Changes to a minibinder against angiotensin-converting enzyme 2

The target was a sequence listed as angiotensin-converting enzyme 2, from Pentapetalae.

Target sequence: MGESSTSYIRMVQRLIEECIIFKMSKEECMEALSNHANIQPIITSTVWKELEKENKEFFEAYAKSREERGSELETRQGIQKLLLDSFKKDTATSDAYCDNN

Starting binder: PSYSDKEIDEYIKLFRRLFKKVGVDVSDLDIKNITIKELKKAGDKLKKILKKKFGDKIGSPEYKFYIFLLELFVERMEEIIRSNQ

The two are predicted to dock like this:
């Protein structure tokens, strides 16, 4: 729990910030980090929730920004498809057990 | 045809911002006018730079995720170049 747990959580937070740069939802981020960084989705979900609590206005605007960009819908679907195809290449985890948010 | 110039420019900016965070400056790459061959060569070069930056941490989750993001960017740009016929 000590230093390595704190360092691990800070690393997860940095990776979530990168996912946000790529316009990923919480669920997309959980899948990407699980498949490509071997991070349990429950850890990602917990850190995401903590970031939301500390940055409510940012995350509310972020969610609305993703919804309001209807003219960019085709681009978002393209990014989501590429991410899903990558997830299917490496899907070895049971999502049902980790998806109790 | 599926992607506007504005969307491509924004995606390239996000990619450059991402790599700048790890100390990798890719601003000298002309990604907008790049060929598929040049793109793959640049991707390989960037992987080597990431390996040097991460050193002993090449197996780390953070390294693996940056490699994934780089490969995703290369695949996306290749798709864009092919669709620009």
């Amino acid at each position: 729990m000590g230093e390595s747990s704190t360092s691990y959580i800070r690393m997860v937070q940095r990776l979530i910030e990168e996912c946000i740069i790529f316009k990923m939802s919480k669920e997309e981020c959980m899948e990407a980090l699980s498949n490509h960084a071997n991070i349990q989705p429950i850890i990602t979900s917990t850190v995401w929730k903590e970031l939301e609590k500390e940055n409510k206005e940012f995350f509310e605007a972020y969610a609305k920004s993703r919804e309001e960009r209807g003219s960019e819908l085709e681009t978002r679907q393209g990014i989501q498809k590429l991410l899903l195809d990558s997830f299917k290449k490496d899907t070895a985890t049971s999502d049902a057990y980790c998806d109790n948010n | 045809p599926s992607y506007s110039d504005k969307e491509i420019d924004e995606y390239i900016k996000l990619f450059r911002r991402l790599f700048k965070k790890v100390g990798v400056d890719v601003s000298d790459l002309d990604i907008k006018n790049i060929t598929i061959k040049e793109l793959k060569k640049a991707g390989d070069k960037l992987k080597k730079i990431l390996k040097k930056k991460f050193g002993d941490k090449i197996g780390s989750p953070e390294y693996k995720f940056y490699i994934f993001l780089l490969e995703l960017f290369v695949e996306r740009m290749e798709e864009i170049i092919r669709s620009n016929q």

All structures and binding outcomes here were computed, and none has been measured.

1. The first mutant was F68H/L69Y/L72I, all in the binder's third helix. F68 had rested on target A32 and H36, and both leucines on target F22. The predicted hold on the target was far looser, and no reliable bound arrangement emerged. Adding polar groups and changing shapes probably spoiled the fit along this hydrophobic face, though no single swap could be blamed.

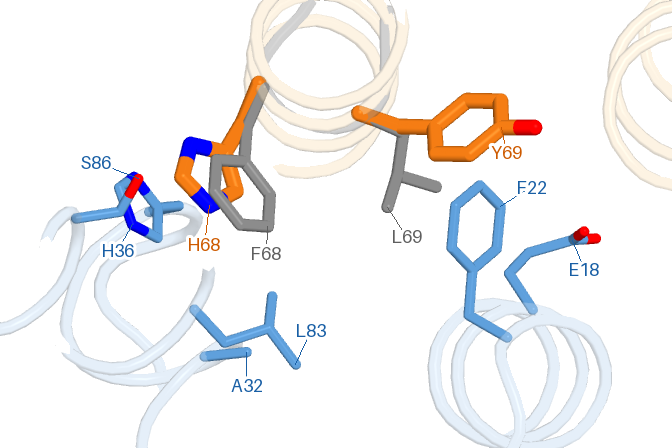
F68H and L69Y on the earlier pose near target F22, A32 and H36, with old side chains gray, new ones orange and target residues blue. Throughout, dashed lines are the polar contacts of just the one model drawn; the discussion ignores those that don't recur across predictions.

2. In Y3P/F65L/L69Q, loop residue Y3 had made no lasting contact, while F65 had covered target L15, C19, A32 and L33, and L69 had met target F22. If tested, this mutant would be expected to trail the starting design. It had no dependable pose. Glutamine may have been too polar beside F22, and leucine a poor shape for position 65.

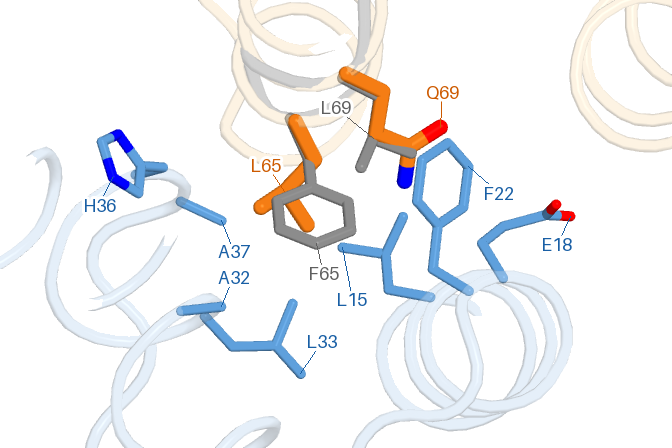
F65L and L69Q on the earlier pose, with target L15, F22, A32 and L33.

3. L14E/R17Y/K21A changed the first helix, where L14 had grazed target I21, R17 had no steady partner and K21 had formed a salt bridge with target E18. I read the prediction as a non-event for binding, and the starting design stayed. In a shifted pose, binder E14 packed on target I21 and paired with target R76, Y17 brushed target I21, Q80 and L84, and A21 hardly reached target E18. The new salt bridge may have offset the lost one.

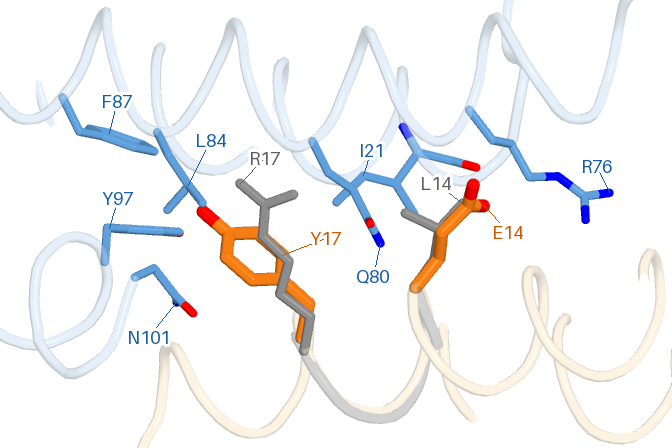
L14E and R17Y near target I21, R76, Q80 and L84, with the old binder laid onto the new pose.

4. E7L/L14M/F65Y replaced the free-standing E7, the L14 that grazed target I21, and the F65 that lay against target L15, C19, A32 and L33. The modelled grip was much weaker, with no convincing pose. I suspected the tyrosine, whose hydroxyl would be costly to bury among nonpolar side chains, but it was not tried alone.

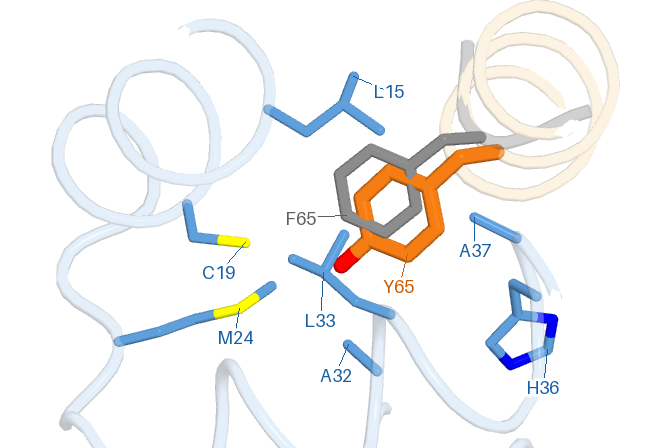
F65Y on the earlier pose, among target L15, C19, A32 and L33.

5. Next came E7S/P61M/L69W. E7 had no regular partner, P61 had sat on target M11 and A37, and L69 on target F22. In a test, this mutant should fall far behind the starting design, going by the prediction. Its placement was uncertain. Methionine and tryptophan both need more room than the residues they replaced, so crowding was a plausible cause.

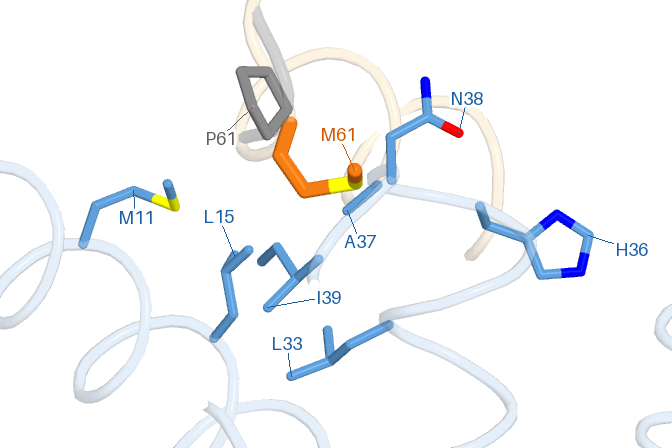
P61M on the earlier pose, near target M11, L15 and A37.

6. K21R/F65L/F68I altered the lysine paired with target E18 and the phenylalanines covering target L15, C19, A32, L33 and H36. To my eye this was a large predicted loss for binding. No trustworthy pose was found. Arginine kept the positive charge, so removing both rings seemed the likelier trouble.

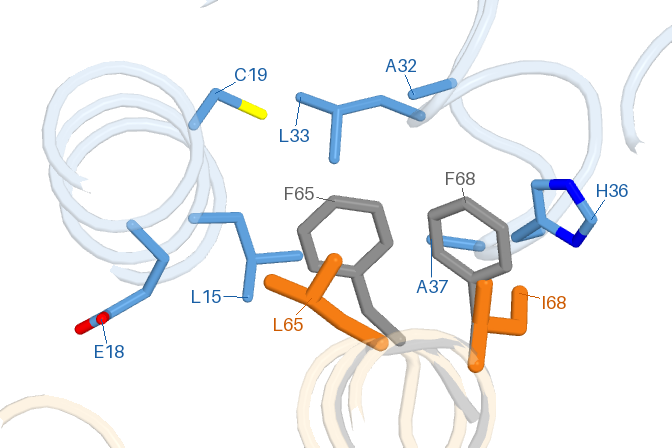
F65L and F68I on the earlier pose, with target L15, A32, L33 and H36.

7. L14D/F65I/F68Y changed the leucine that grazed target I21 and the same two rings, F65 on the target's L15 and L33 patch and F68 on target A32 and H36. The predicted hold was tighter, and this became the best design so far. Binder D14 formed salt bridges with target K23 and R76, I65 fitted against target L15, L33 and A37, and Y68 retained the old ring's partners. Elsewhere, binder E10 gained a backbone hydrogen bond with target R76 and binder R17 reached target Q80, while K21 lost its salt bridge. An acid facing basic residues probably helped, as may the branched shape of isoleucine, but the swaps shared the credit.

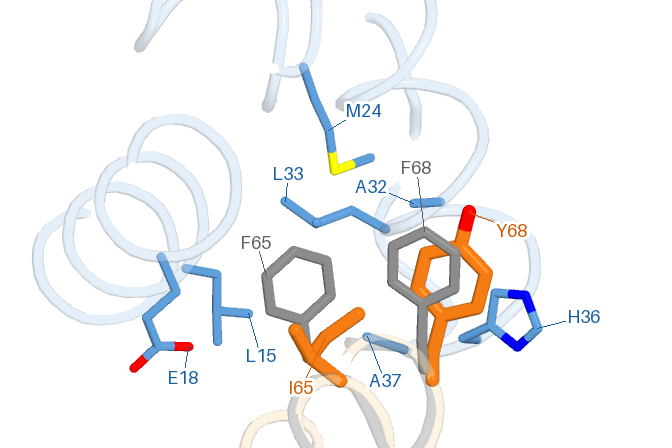
F65I and F68Y near target L15, A32, L33, H36 and A37, with the old binder laid onto the new pose.

8. E7F/D14E/E62M was built on mutant 7. E7 had lain near the like-charged target E72, D14 had paired with target K23 and R76, and E62 had paired with target R14 while packing on target L15. Put to the test, it would be expected to finish well behind the best design so far. No clear pose survived. Losing the charge at 62 or lengthening the acid at 14 could have disturbed the pairings, although glutamate at 14 had been tolerated in mutant 3.

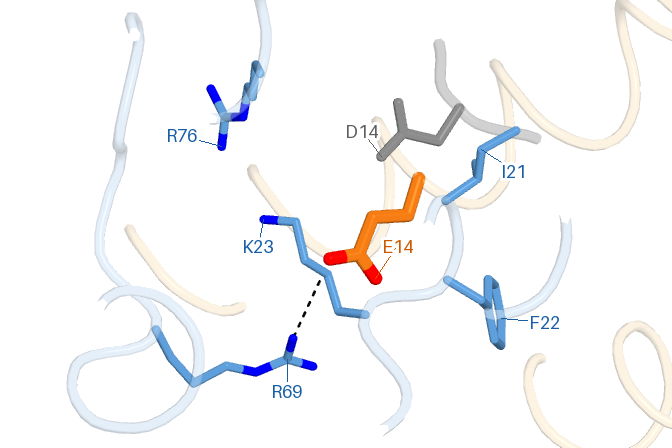
D14E with target I21, F22, K23 and R76.

9. In L18R/P61L/I65F, L18 had packed on target E18 and F22, P61 on target M11, and I65 on target L15, L33 and A37. As I saw it, the prediction was a heavy loss for binding. The binder found no reliable position. Arginine might have paired with target E18, but it also brought charge against F22, and both other swaps added bulk.

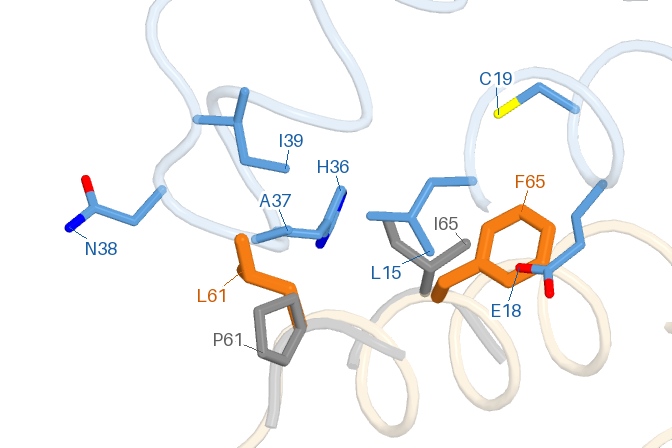
I65F and P61L on the earlier pose, near target L15, C19, H36 and A37.

10. K6I/P61V changed K6, which had no steady contact, and P61, which sat on target M11. The computed hold was far looser, again without a credible pose. With K6 off the interface, suspicion fell on the valine. Proline suits the start of a helix, and its compact ring may have mattered for both backbone shape and fit.

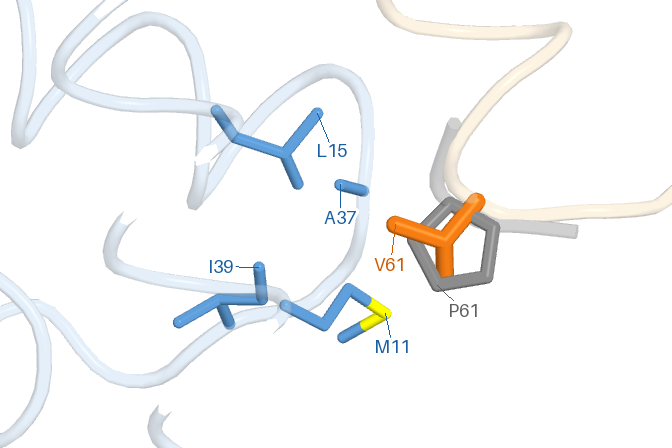
P61V near target M11, L15, A37 and I39.

11. K6E/F19M changed two first-helix residues, neither in regular contact with the target. If tested, this mutant should come out far ahead of mutant 7, by the prediction, and it became the best design so far. Neither new side chain made a steady contact either. Binder D14 gained packing on target F22 and binder K21 on target E18, but the links to target R76 from binder E10 and D14 went, and binder R17 approached the like-charged target K23. These contacts did not explain the gain. A change in overall charge or in the binder's own packing was possible.

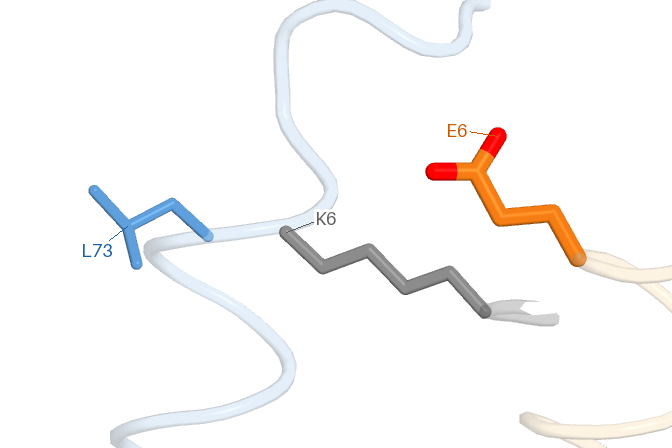
K6E with target L73.

12. In F15W/E62I, made on mutant 11, F15 had only skimmed target F22. E62 had paired with target R14 and packed on target L15, close to the like-charged target E18. I took the result as a large predicted loss for binding. Binder W15 now packed on target F22 and I62 on target M11 and L15, but the salt bridge to R14 was gone. The extra hydrophobic contact apparently did not make up for the lost acid, or the tryptophan was too bulky.

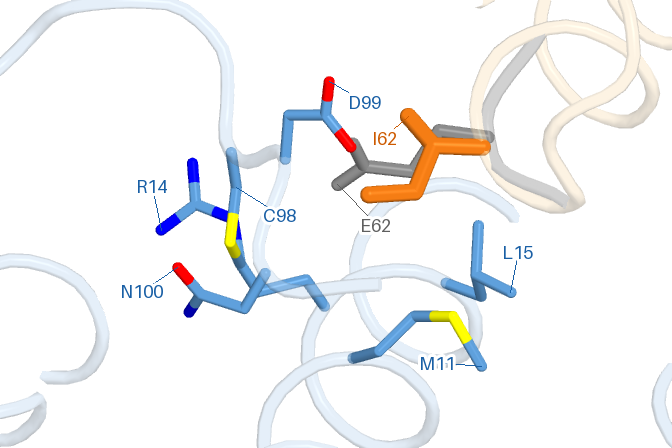
E62I near target M11, R14 and L15.

13. R17I/E62A removed an arginine that had packed on target L83 near the positive target K23, along with the glutamate paired with target R14. The predicted grip was weaker. Binder I17 settled on target I21, I79 and L83, while A62 scarcely reached target L15. Relieving a repulsion at 17 looked sensible chemically, so losing the charge and reach at 62 was the likelier cost.

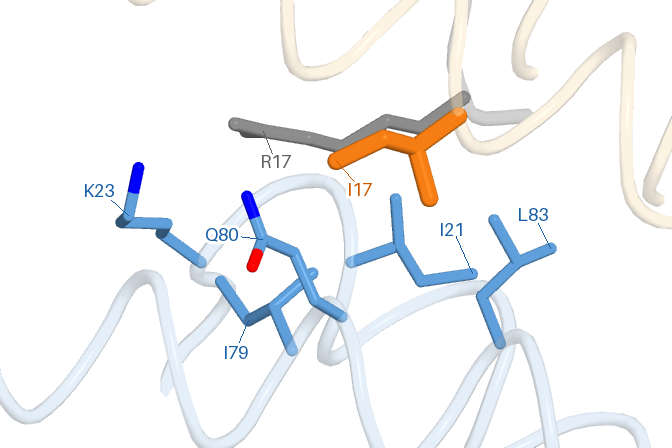
R17I among target I21, K23, I79 and L83.

14. D14E/F15Y/E62Y changed the aspartate that met target F22 and K23, the ring skimming target F22, and the glutamate on target R14 and L15. In a test it would be expected to lag far behind the best design so far. The pose moved, with binder Y62 against target M11, L15, Y97 and N100, E14 on target I21, and Y15 without a steady partner. The salt bridges to target R14, K23 and E17 all disappeared, which probably outweighed the new packing.

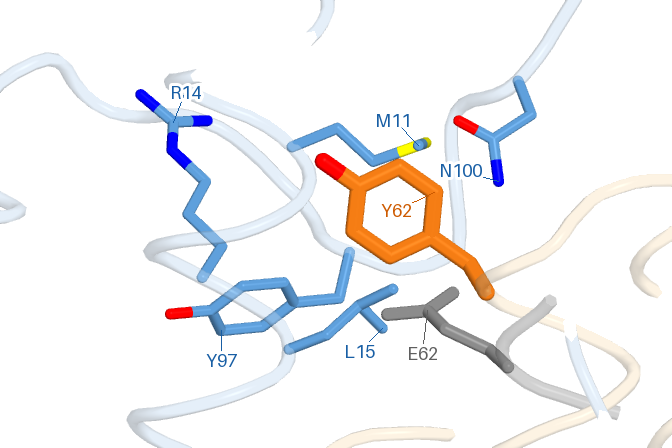
E62Y with target M11, R14, L15, Y97 and N100.

15. In K21R/I65F/Y68W, K21 had paired with target E17 and packed on target E18 and I21. I65 had lain on target L15, L33 and A37, and Y68 on target A32 and H36. I read the prediction as a major loss for binding. Yet binder R21 bridged target E17 and E18, albeit near the positive target R14, F65 spread to target C19, A32 and H36, and W68 reached target M24 and hydrogen-bonded to H36. The added contacts did not account for the outcome. Perhaps the larger rings together lifted the helix, since binder E62 lost its packing on target L15.

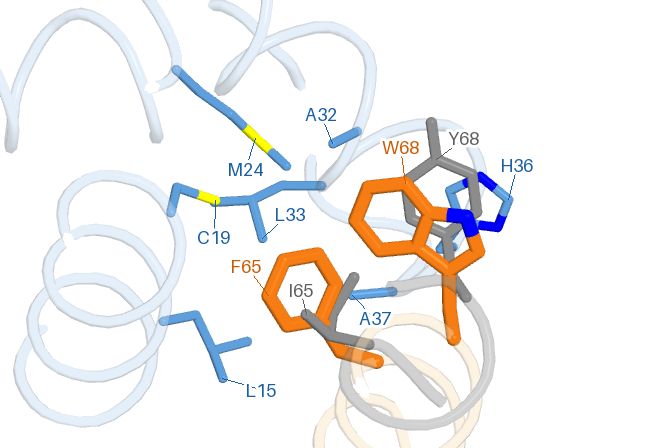
I65F and Y68W against target L15, M24, A32, L33 and H36.

16. L18V/K21R/Q85N changed L18, then packed on target E18, the K21 paired with target E17, and the terminal Q85, which had no steady contact. The modelled hold was tighter, making this the best design so far. Binder V18 sat on target I21 and F22, R21 bridged both target E17 and E18, and N85 stayed free. Valine plausibly suited the nonpolar patch and arginine the adjacent acids, though neither was isolated. K21R had also appeared in mutants 6 and 15, so it was no guarantee of a gain.

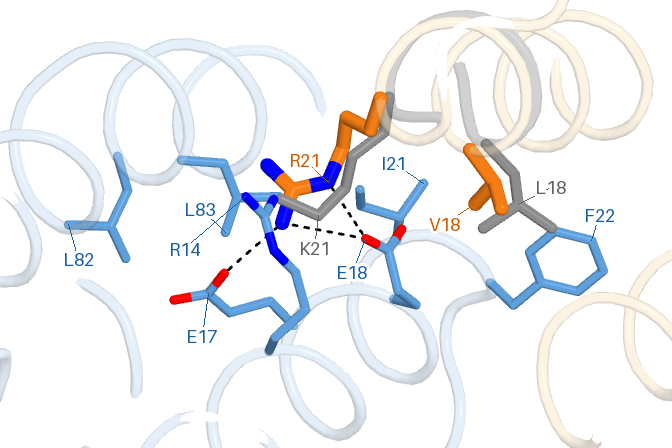
K21R and L18V near target E17, E18, I21 and F22.

Mutant 16 was the best overall, with a confidently modelled interface and predicted binding far better than at the start. It carried K6E/L14D/L18V/F19M/K21R/F65I/F68Y/Q85N.

Final binder: PSYSDEEIDEYIKDFRRVMKRVGVDVSDLDIKNITIKELKKAGDKLKKILKKKFGDKIGSPEYKIYIYLLELFVERMEEIIRSNN

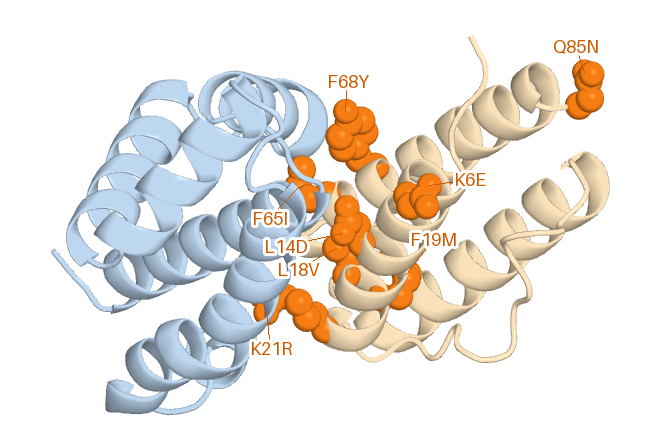
The whole final complex, with the target pale blue, the binder pale orange and side chains that differ from the start as orange spheres.

Taken together, the predictions favored a closely fitted hydrophobic face. On the binder, that meant proline at 61 against target M11, isoleucine at 65 against target L15, L33 and A37, and tyrosine at 68 over target A32 and H36. Binder F15, V18, L69, L72 and F73 surrounded target F22, and binder Y66 hydrogen-bonded to target E18.

Around that face they favored matched charges, with aspartate at binder 14 facing target K23 and arginine at binder 21 facing target E17 and E18. Glutamate at binder 62 was worth keeping, since every mutant that replaced it fared worse, although in the final model it packed on target M11 and L15 without its earlier salt bridge. Binder E6 and M19 were favored as a pair for reasons the contacts left open.

The predictions argued against replacing binder P61 or L69, putting leucine or tyrosine at 65, and enlarging 65 and 68 together. Because swaps always came in groups, these preferences remained inferences, and more contact alone did not mean better predicted binding.